Designing a nanobody against the bacterial ribonuclease P protein component

Target, the bacterial ribonuclease P protein component: MSQIVTLKKNYQFRRVFRYGQSYATKYIVLFVLENSLNINRVGFSVGKKVGNSVTRNRVKRLLREVYRLNNPNMMQGYDLILLARFRADELDYHKCQREFIRLTKKSKLLQKNVI

Starting nanobody, numbered sequentially: EVQLVESGGGLVQPGGSLTLSCAASGFTIGGYFMAWYRQAPGKKRELVAGIIGRHITEYMDSVKGRFTISRDNAKNSVYLQMNSLRAEDTAVYYCAAEDLTHLSYTYWGQGTLVTVSS

A model of the two together, with the target as the first chain:
């Protein structure tokens, strides 16, 4: 049921890349920039270094699904970018979930009181 | 006009070192994934090293620990320090700027040849 709100415009991505804090794992980089809203907005960046279009679409779907499922348990009010690193073709759902949770801890986006 | 100009290639013996430089003009490198690729004869162009944001680096396994990518935003330049060079590192090395917002656009330099030979 939950819909995600995405970054739509190039200038939104550029602001997050330029001014956001970044956190990395083996497969994923998370950029975080505070916004003036009470919601999170997310962008996905899966570059050609990750693979062909089939691979890139698969990785993007993994990132989107993991974000969608975890966003309700996250602090709100941030513009975020999930960027696939060049080894992201090795991701499956479980690795992606584990990596994402690690990133939310590193960035302090995990809500402490969520059960 | 967007340009990436590589320099620093040449002939070097195994175990030697080289520093490649990439000077960018026509854009500011800070918003791009800056990378070095290489292409040996008969092989596909492959990512060697890349730098994301200020500090996040990526290296192919065979160069990790030997190569170091760095950036100097004030000079709008990217560098590849190559140490402990091997014959397998022989290739044309290309600087690339990938637009993280538009995955269809990559700006490429002309390439600089690195030859590792006795």
């Amino acid at each position: 049921m939950s819909q995600i709100v995405t970054l739509k415009k190039n200038y939104q991505f550029r602001r997050v890349f330029r001014y956001g804090q970044s956190y990395a794992t083996k497969y994923i980089v998370l950029f975080v920039l505070e916004n003036s809203l009470n919601i999170n907005r997310v962008g996905f960046s899966v570059g050609k270094k990750v693979g062909n279009s089939v691979t890139r679409n698969r990785v993007k779907r993994l990132l989107r699904e993991v974000y969608r499922l975890n966003n309700p348990n996250m602090m709100q009010g941030y513009d975020l970018i999930l960027l696939a690193r060049f080894r992201a073709d090795e991701l499956d759902y479980h690795k992606c979930q584990r990596e994402f949770i690690r990133l939310t801890k590193k960035s302090k986006l995990l809500q402490k009181n969520v059960i | 006009e967007v340009q990436l100009v590589e320099s620093g290639g040449g002939l070097v013996q195994p175990g030697g070192s080289l520093t490649l430089s990439c000077a960018a003009s026509g854009f500011t490198i800070g918003g791009y994934f800056m990378a070095w690729y290489r292409q040996a004869p008969g092989k596909k162009r492959e990512l060697v090293a890349g730098i994301i944001g200020r500090h996040i680096t990526e290296y192919m396994d065979s160069v990790k620990g030997r190569f170091t990518i760095s950036r100097d935003n004030a000079k709008n330049s990217v560098y590849l320090q190559m140490n402990s060079l091997r014959a397998e590192d022989t290739a044309v090395y290309y600087c690339a700027a990938e637009d993280l917002t538009h995955l269809s656009y990559t700006y490429w330099g002309q390439g600089t040849l690195v030859t590792v030979s006795s």

All structures and binding outcomes described here were predicted by computation, not measured in a laboratory.

1. F33E/E58V replaced binder Phe33, which lay against target Lys49, and Glu58, which formed salt bridges with target Lys49 and Arg85 and touched Phe86. According to the prediction, the binder became worse at holding the target. Glu33 paired with Lys49, but Val58 kept only Phe86, suggesting that the missing acid mattered. The start remained the running best.

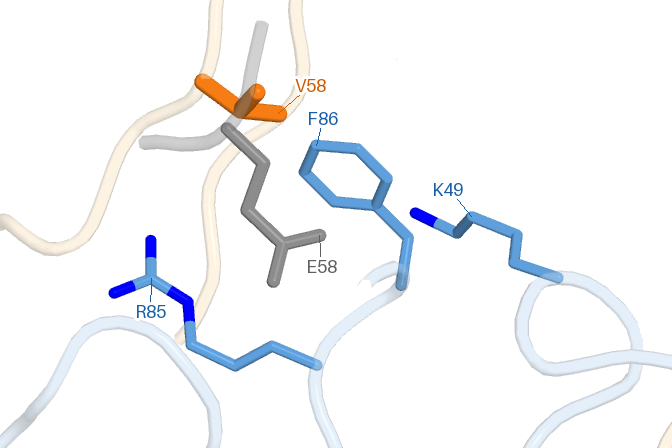
E58V beside target Lys49, Arg85 and Phe86, with the old side chain gray, the new one orange and target residues blue. Here and below, any dashes link polar atoms that lie close in one sampled model; the discussion ignores those that don't recur across predictions.

2. Y59F/D99I changed binder Tyr59, which grazed target Phe86 and Arg87, and Asp99, which paired with target Arg14. In predicted binding, this was neither a gain nor a loss, and it was not kept. Phe59 stayed peripheral and Ile99 found no steady partner, so that salt bridge seemed dispensable.

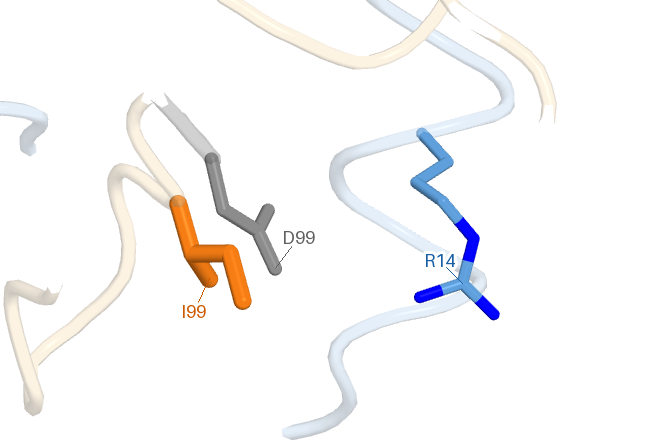
D99I with target Arg14.

3. F33E/D99K/S104F altered the binder's contacts with target Lys49, Arg14 and, marginally, Lys48. Binding was expected to be comparable, and the start was retained. Glu33 paired with Lys49 and Phe104 covered target Ser45 through Gly47, perhaps offsetting repulsion between Lys99 and Arg14.

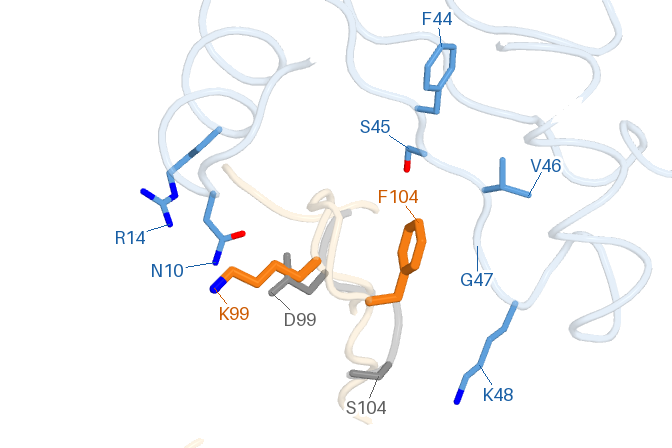
S104F/D99K with target Arg14 and Ser45 through Lys48.

4. T28D/S104D replaced binder Thr28, which had no steady contact, and Ser104, which brushed target Lys48. The binder was predicted to hold the target better and became the running best. Asp28 formed a salt bridge with target Arg18, and Asp104 rested against Lys48. Negative charge probably suited this basic surface, though neither mutation was tested alone.

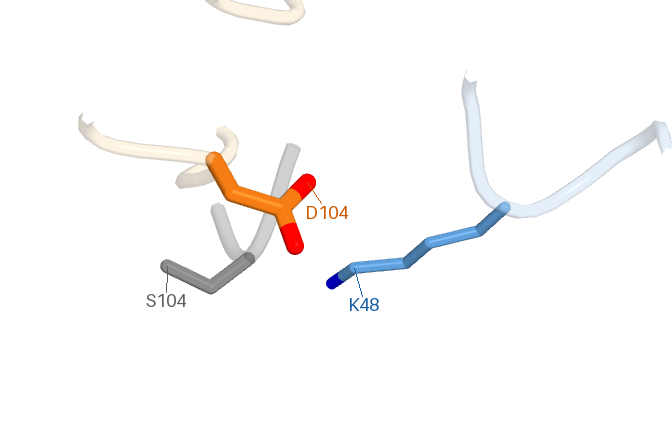
S104D with target Lys48.

5. T101S/L103T shortened binder Thr101, which hydrogen-bonded to target Asn10 and touched Phe13, and Leu103, which leaned on Asn10. Predicted binding improved over the running best, and both mutations were carried forward. Ser101 preserved its predecessor's contacts while Thr103 added a hydrogen bond to Asn10, whose amide plausibly preferred a small polar neighbor.

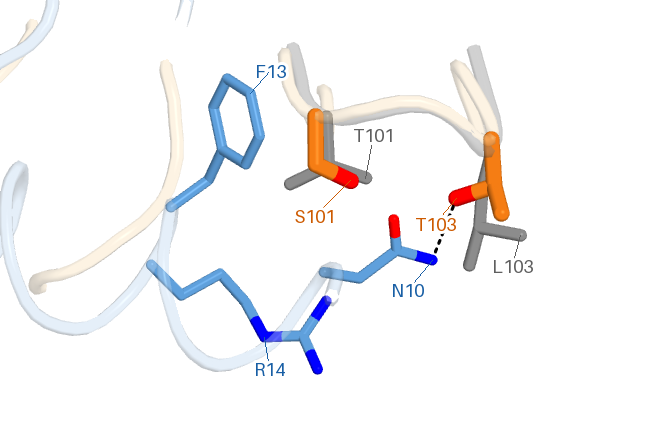
T101S/L103T with target Asn10, Phe13 and Arg14.

6. G31F/E58D/E98K changed binder Gly31, which skimmed target Arg14, Phe17 and Arg18, and the acids paired with target Arg85 and Lys49. Binding was expected to be far poorer, and the set was dropped. The new phenylalanine met target Arg14, Arg18 and Tyr19, and Asp58 retained Arg85, but Lys98 lost Lys49. Charge reversal was a likely cause, though crowding at position 31 could have contributed.

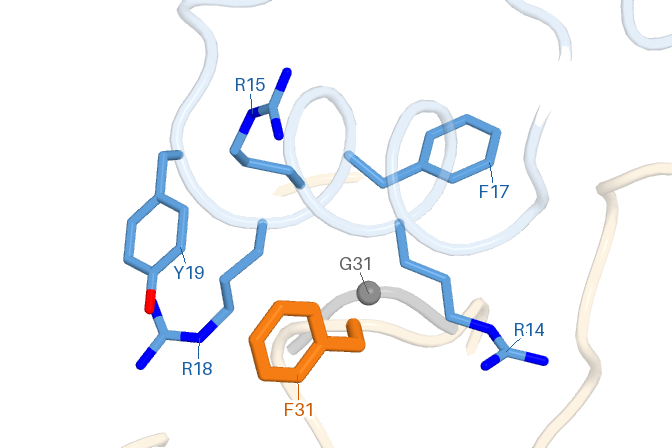
G31F with target Arg14, Arg18 and Tyr19.

7. E58D/H102R replaced binder Glu58, on target Arg85 and Phe86, and His102, loosely against target Lys8, Asn10 and Phe13. The prediction gave a weaker hold, so the running best stood. Asp58 kept its salt bridge and Arg102 reached Asn10, while binder Tyr37 lost target Lys49. Arginine may have been unwelcome near so many positive charges.

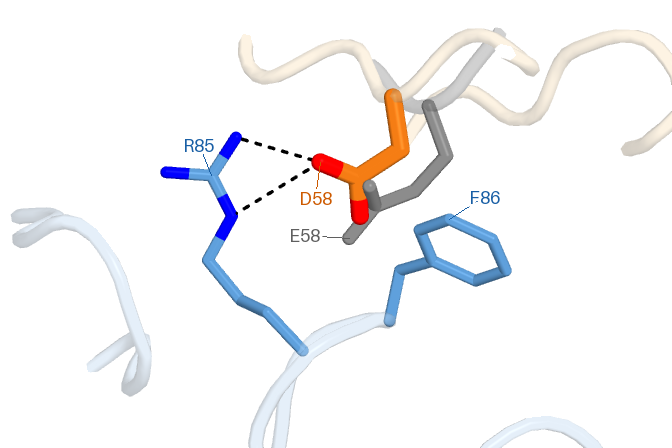
E58D with target Arg85 and Phe86.

8. E58R/L100D changed the binder's partner for target Arg85, along with Leu100, which lay on target Phe17 and made a backbone hydrogen bond to Ser45. In modelled binding, this was a large step backward and was discarded. Both new residues made only glancing contacts. Placing a positive charge near Arg85 and an acid beside an aromatic ring could each have been costly.

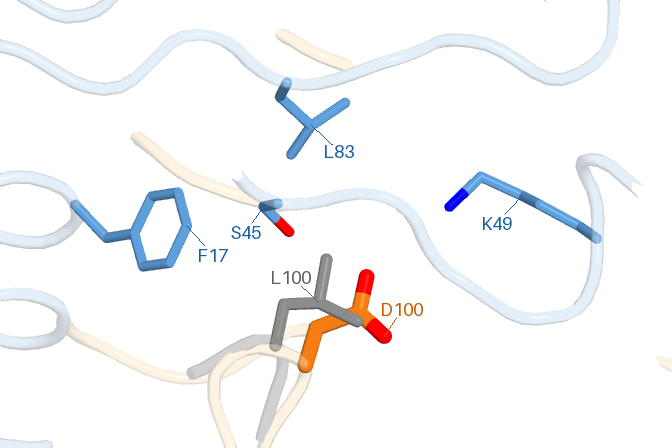
L100D with target Phe17, Ser45 and Leu83.

9. G30V/H102R altered two lightly engaged binder residues, Gly30 near target Phe17 and Arg18, and His102 near target Asn10. Binding was expected to be poorer, and neither mutation was kept. Val30 settled against Arg18, but Arg102 hardly reached Asn10. This second setback with H102R strengthened the suspicion about its charge without isolating it.

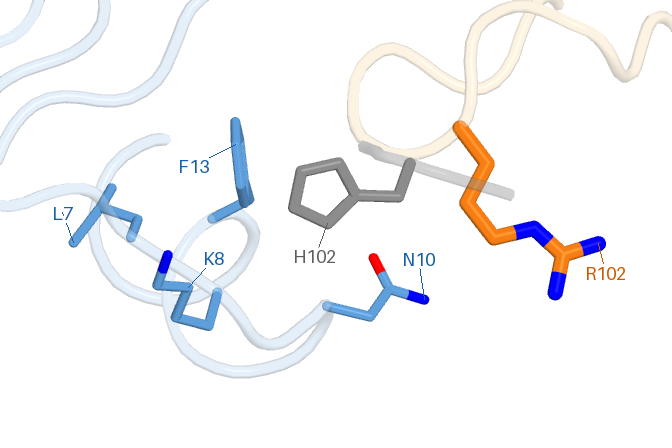
H102R with target Lys8, Asn10 and Phe13.

10. Y32A/I56L replaced binder Tyr32, against target Arg14, and Ile56, against target Ser22 and Val29. The binder was predicted to hold the target far less well and was set aside. Ala32 made no steady contact, and Leu56 traded Ser22 for target Ala24. Losing the ring beside Arg14 was a plausible cause.

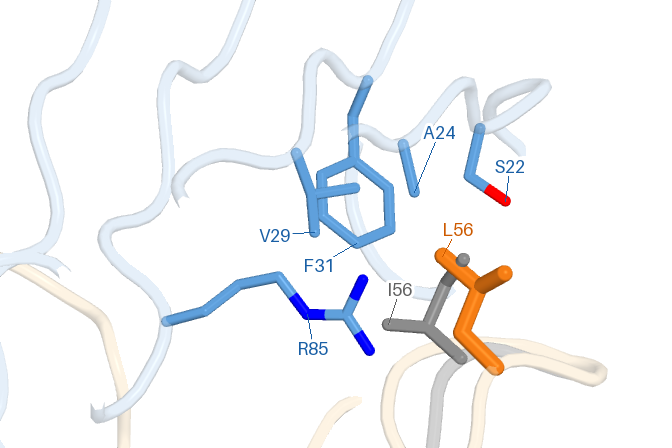
I56L with target Ser22, Ala24 and Val29.

11. F33Y/I52V/E58D changed binder Phe33, by then only grazing target Phe86, Ile52, on target Phe17 and Phe31, and Glu58, on target Arg85 and Phe86. Computed binding improved, making this the running best. Tyr33 lay against target Lys49, while the shorter Val52 and Asp58 kept their partners. Binder His102 also gained a hydrogen bond to the backbone of target Leu7. These conservative mutations may have refined the fit together.

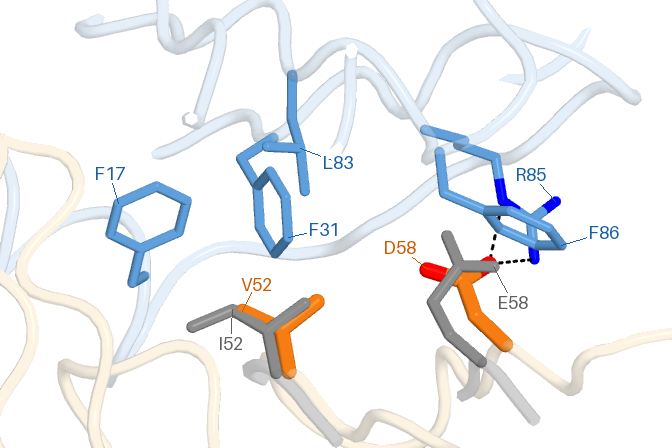
I52V/E58D with target Phe17, Phe31, Arg85 and Phe86.

12. R54V/D58K replaced binder Arg54, which brushed target Gln21, and Asp58, which paired with target Arg85. Binding was expected to be far poorer, and the pair was rejected. Val54 had no steady contact, Lys58 kept only target Phe86, and binder Asp61 lost its salt bridge to target Arg87. As in rounds 1 and 8, position 58 appeared to need an acid.

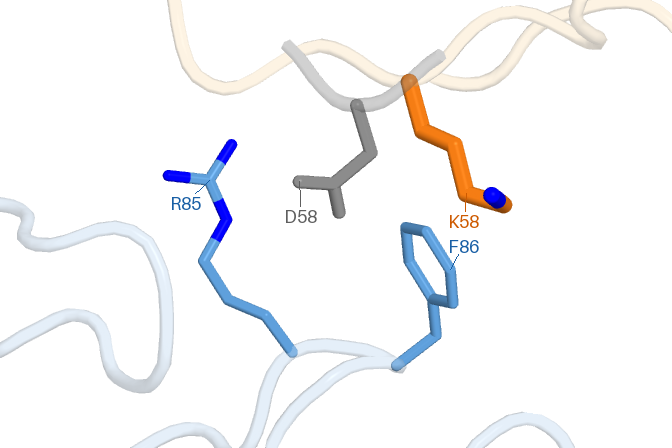
D58K with target Arg85 and Phe86.

13. G30V/S101I enlarged binder Gly30, near target Phe17 and Arg18, and Ser101, hydrogen-bonded to target Asn10. The predicted hold was much weaker, leaving the running best unchanged. Both new side chains packed against those neighbors, but Ile101 lacked the hydrogen bond, and binder Glu98 lost its salt bridge to target Lys49. Extra packing apparently could not replace polar contacts.

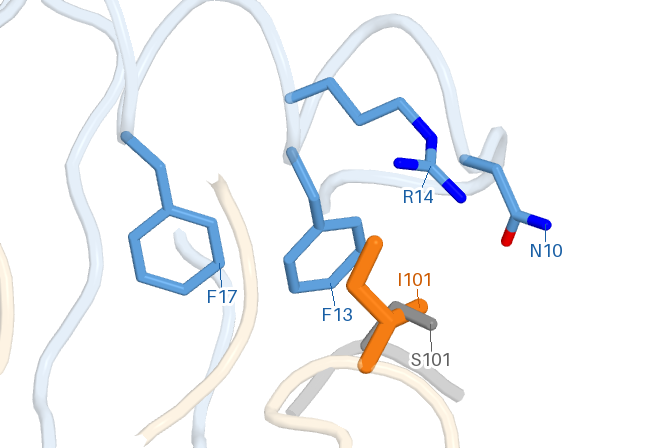
S101I with target Asn10 and Phe13.

14. E98D/D99Q/S101Y changed the binder's partners for target Lys49, Arg14 and Asn10, respectively. In predicted binding, this was a major step backward and was not adopted. Asp98 kept its salt bridge, Gln99 disengaged, and Tyr101 spread across target Lys8 through Asn10 and Phe13, while binder His102 lost its hydrogen bonds. Since losing Asp99 had been tolerated earlier, tyrosine's bulk was the likelier problem.

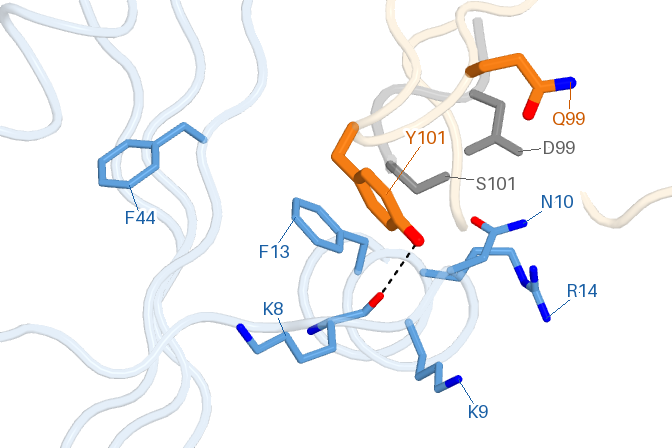
S101Y/D99Q with target Lys8, Asn10, Phe13 and Arg14.

15. Y32I/T103I replaced binder Tyr32 and Thr103, hydrogen-bonded to target Arg14 and Asn10, respectively. Binding was expected to be poorer, so both mutations were dropped. Ile32 still touched Arg14, but both bonds vanished, as did those of binder His102. The hydroxyl groups probably supplied something that hydrocarbon could not.

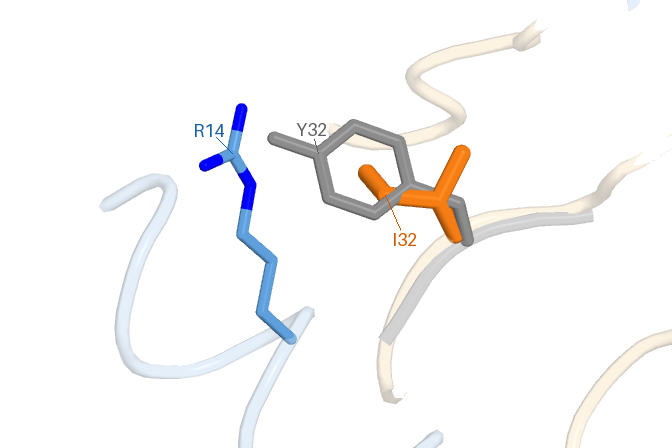
Y32I with target Arg14.

16. S101V/H102N changed two binder residues that together engaged target Leu7, Asn10 and Phe13. According to the prediction, the binder became far worse at holding the target, and the running best stood. Val101 packed broadly without a hydrogen bond, Asn102 made only faint contact, and binder Thr103 lost its bond to Asn10. The loop's polar contacts seemed to depend on one another.

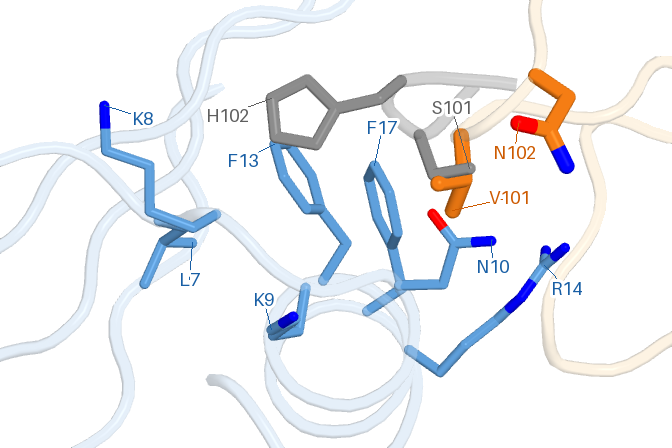
S101V/H102N with target Leu7, Asn10 and Phe13.

17. G53L/D104Q replaced binder Gly53, which skimmed target Phe17 and Phe31, and Asp104, by then only loosely against target Val46 through Lys48. Modelled binding fell far behind the running best, and the pair was discarded. Leu53 contacted both rings while binder Val52 lost them, suggesting displacement. Gln104 remained peripheral, so the contacts did not reveal whether the lost charge mattered.

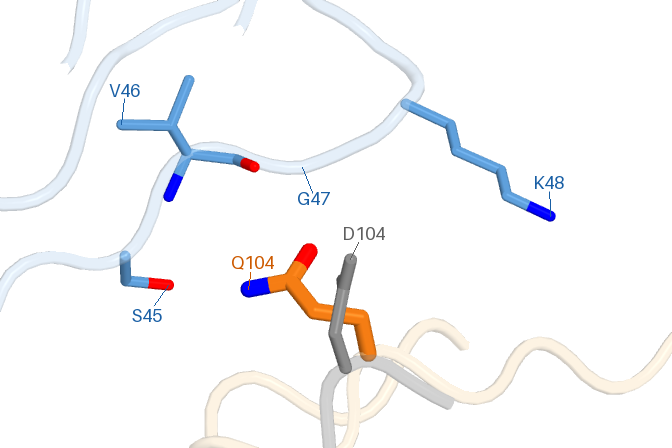
D104Q with target Val46, Gly47 and Lys48.

18. G30Q/Y32E/L100M changed binder Gly30, near target Arg18, Tyr32, on target Arg14, and Leu100, on target Phe17. Binding was expected to be far poorer, and the set was not kept. Gln30 hydrogen-bonded to Arg18, Glu32 paired with Arg14, and Met100 added target Leu83, while binder Val52, Asp99 and His102 lost contacts. These exchanges did not clearly explain so large a decline.

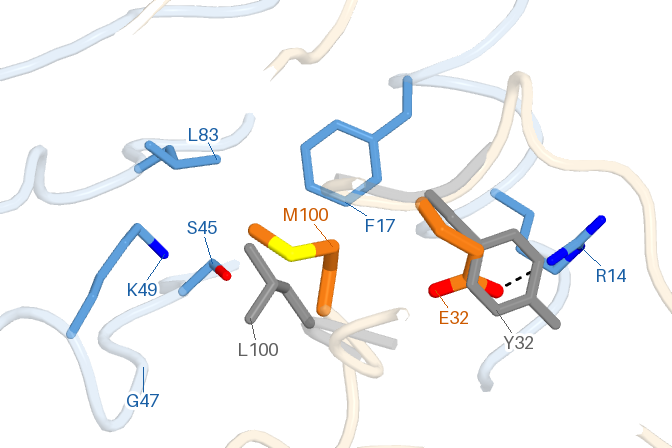
L100M/Y32E with target Arg14, Phe17 and Leu83.

The overall best design came from round 11, carried T28D/F33Y/I52V/E58D/T101S/L103T/S104D, and was predicted to bind far better than the start, with a confidently modelled interface.

Final sequence: EVQLVESGGGLVQPGGSLTLSCAASGFDIGGYYMAWYRQAPGKKRELVAGIVGRHITDYMDSVKGRFTISRDNAKNSVYLQMNSLRAEDTAVYYCAAEDLSHTDYTYWGQGTLVTVSS

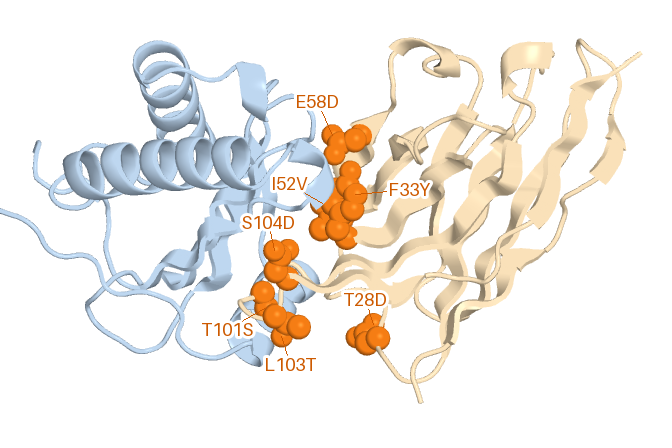
The final complex, with the target pale blue, the binder pale orange and side chains differing from the start as orange spheres.

The predictions favored a binder that met this basic target with acids: Asp28 for target Arg18, Asp58 for Arg85, Asp61 for Arg87 and Glu98 for Lys49. Position 58 had the most consistent support, whereas Asp99 seemed replaceable. They also favored tyrosines at binder positions 32 and 33, against target Arg14 and Lys49, and aliphatic side chains at 52, 56 and 100, over the patch formed by target Phe17, Val29 and Phe31. Around target Asn10, the preferred binder arrangement was a hydrogen-bonding loop of Ser101, His102 and Thr103.

Because mutations always came in groups, the cautions were inferences. The predictions favored avoiding positive charge at binder positions 58, 98 and 102, an acid at 100, bulky or nonpolar residues at 101, loss of Tyr32, and enlargement of the glycines at 30, 31 and 53.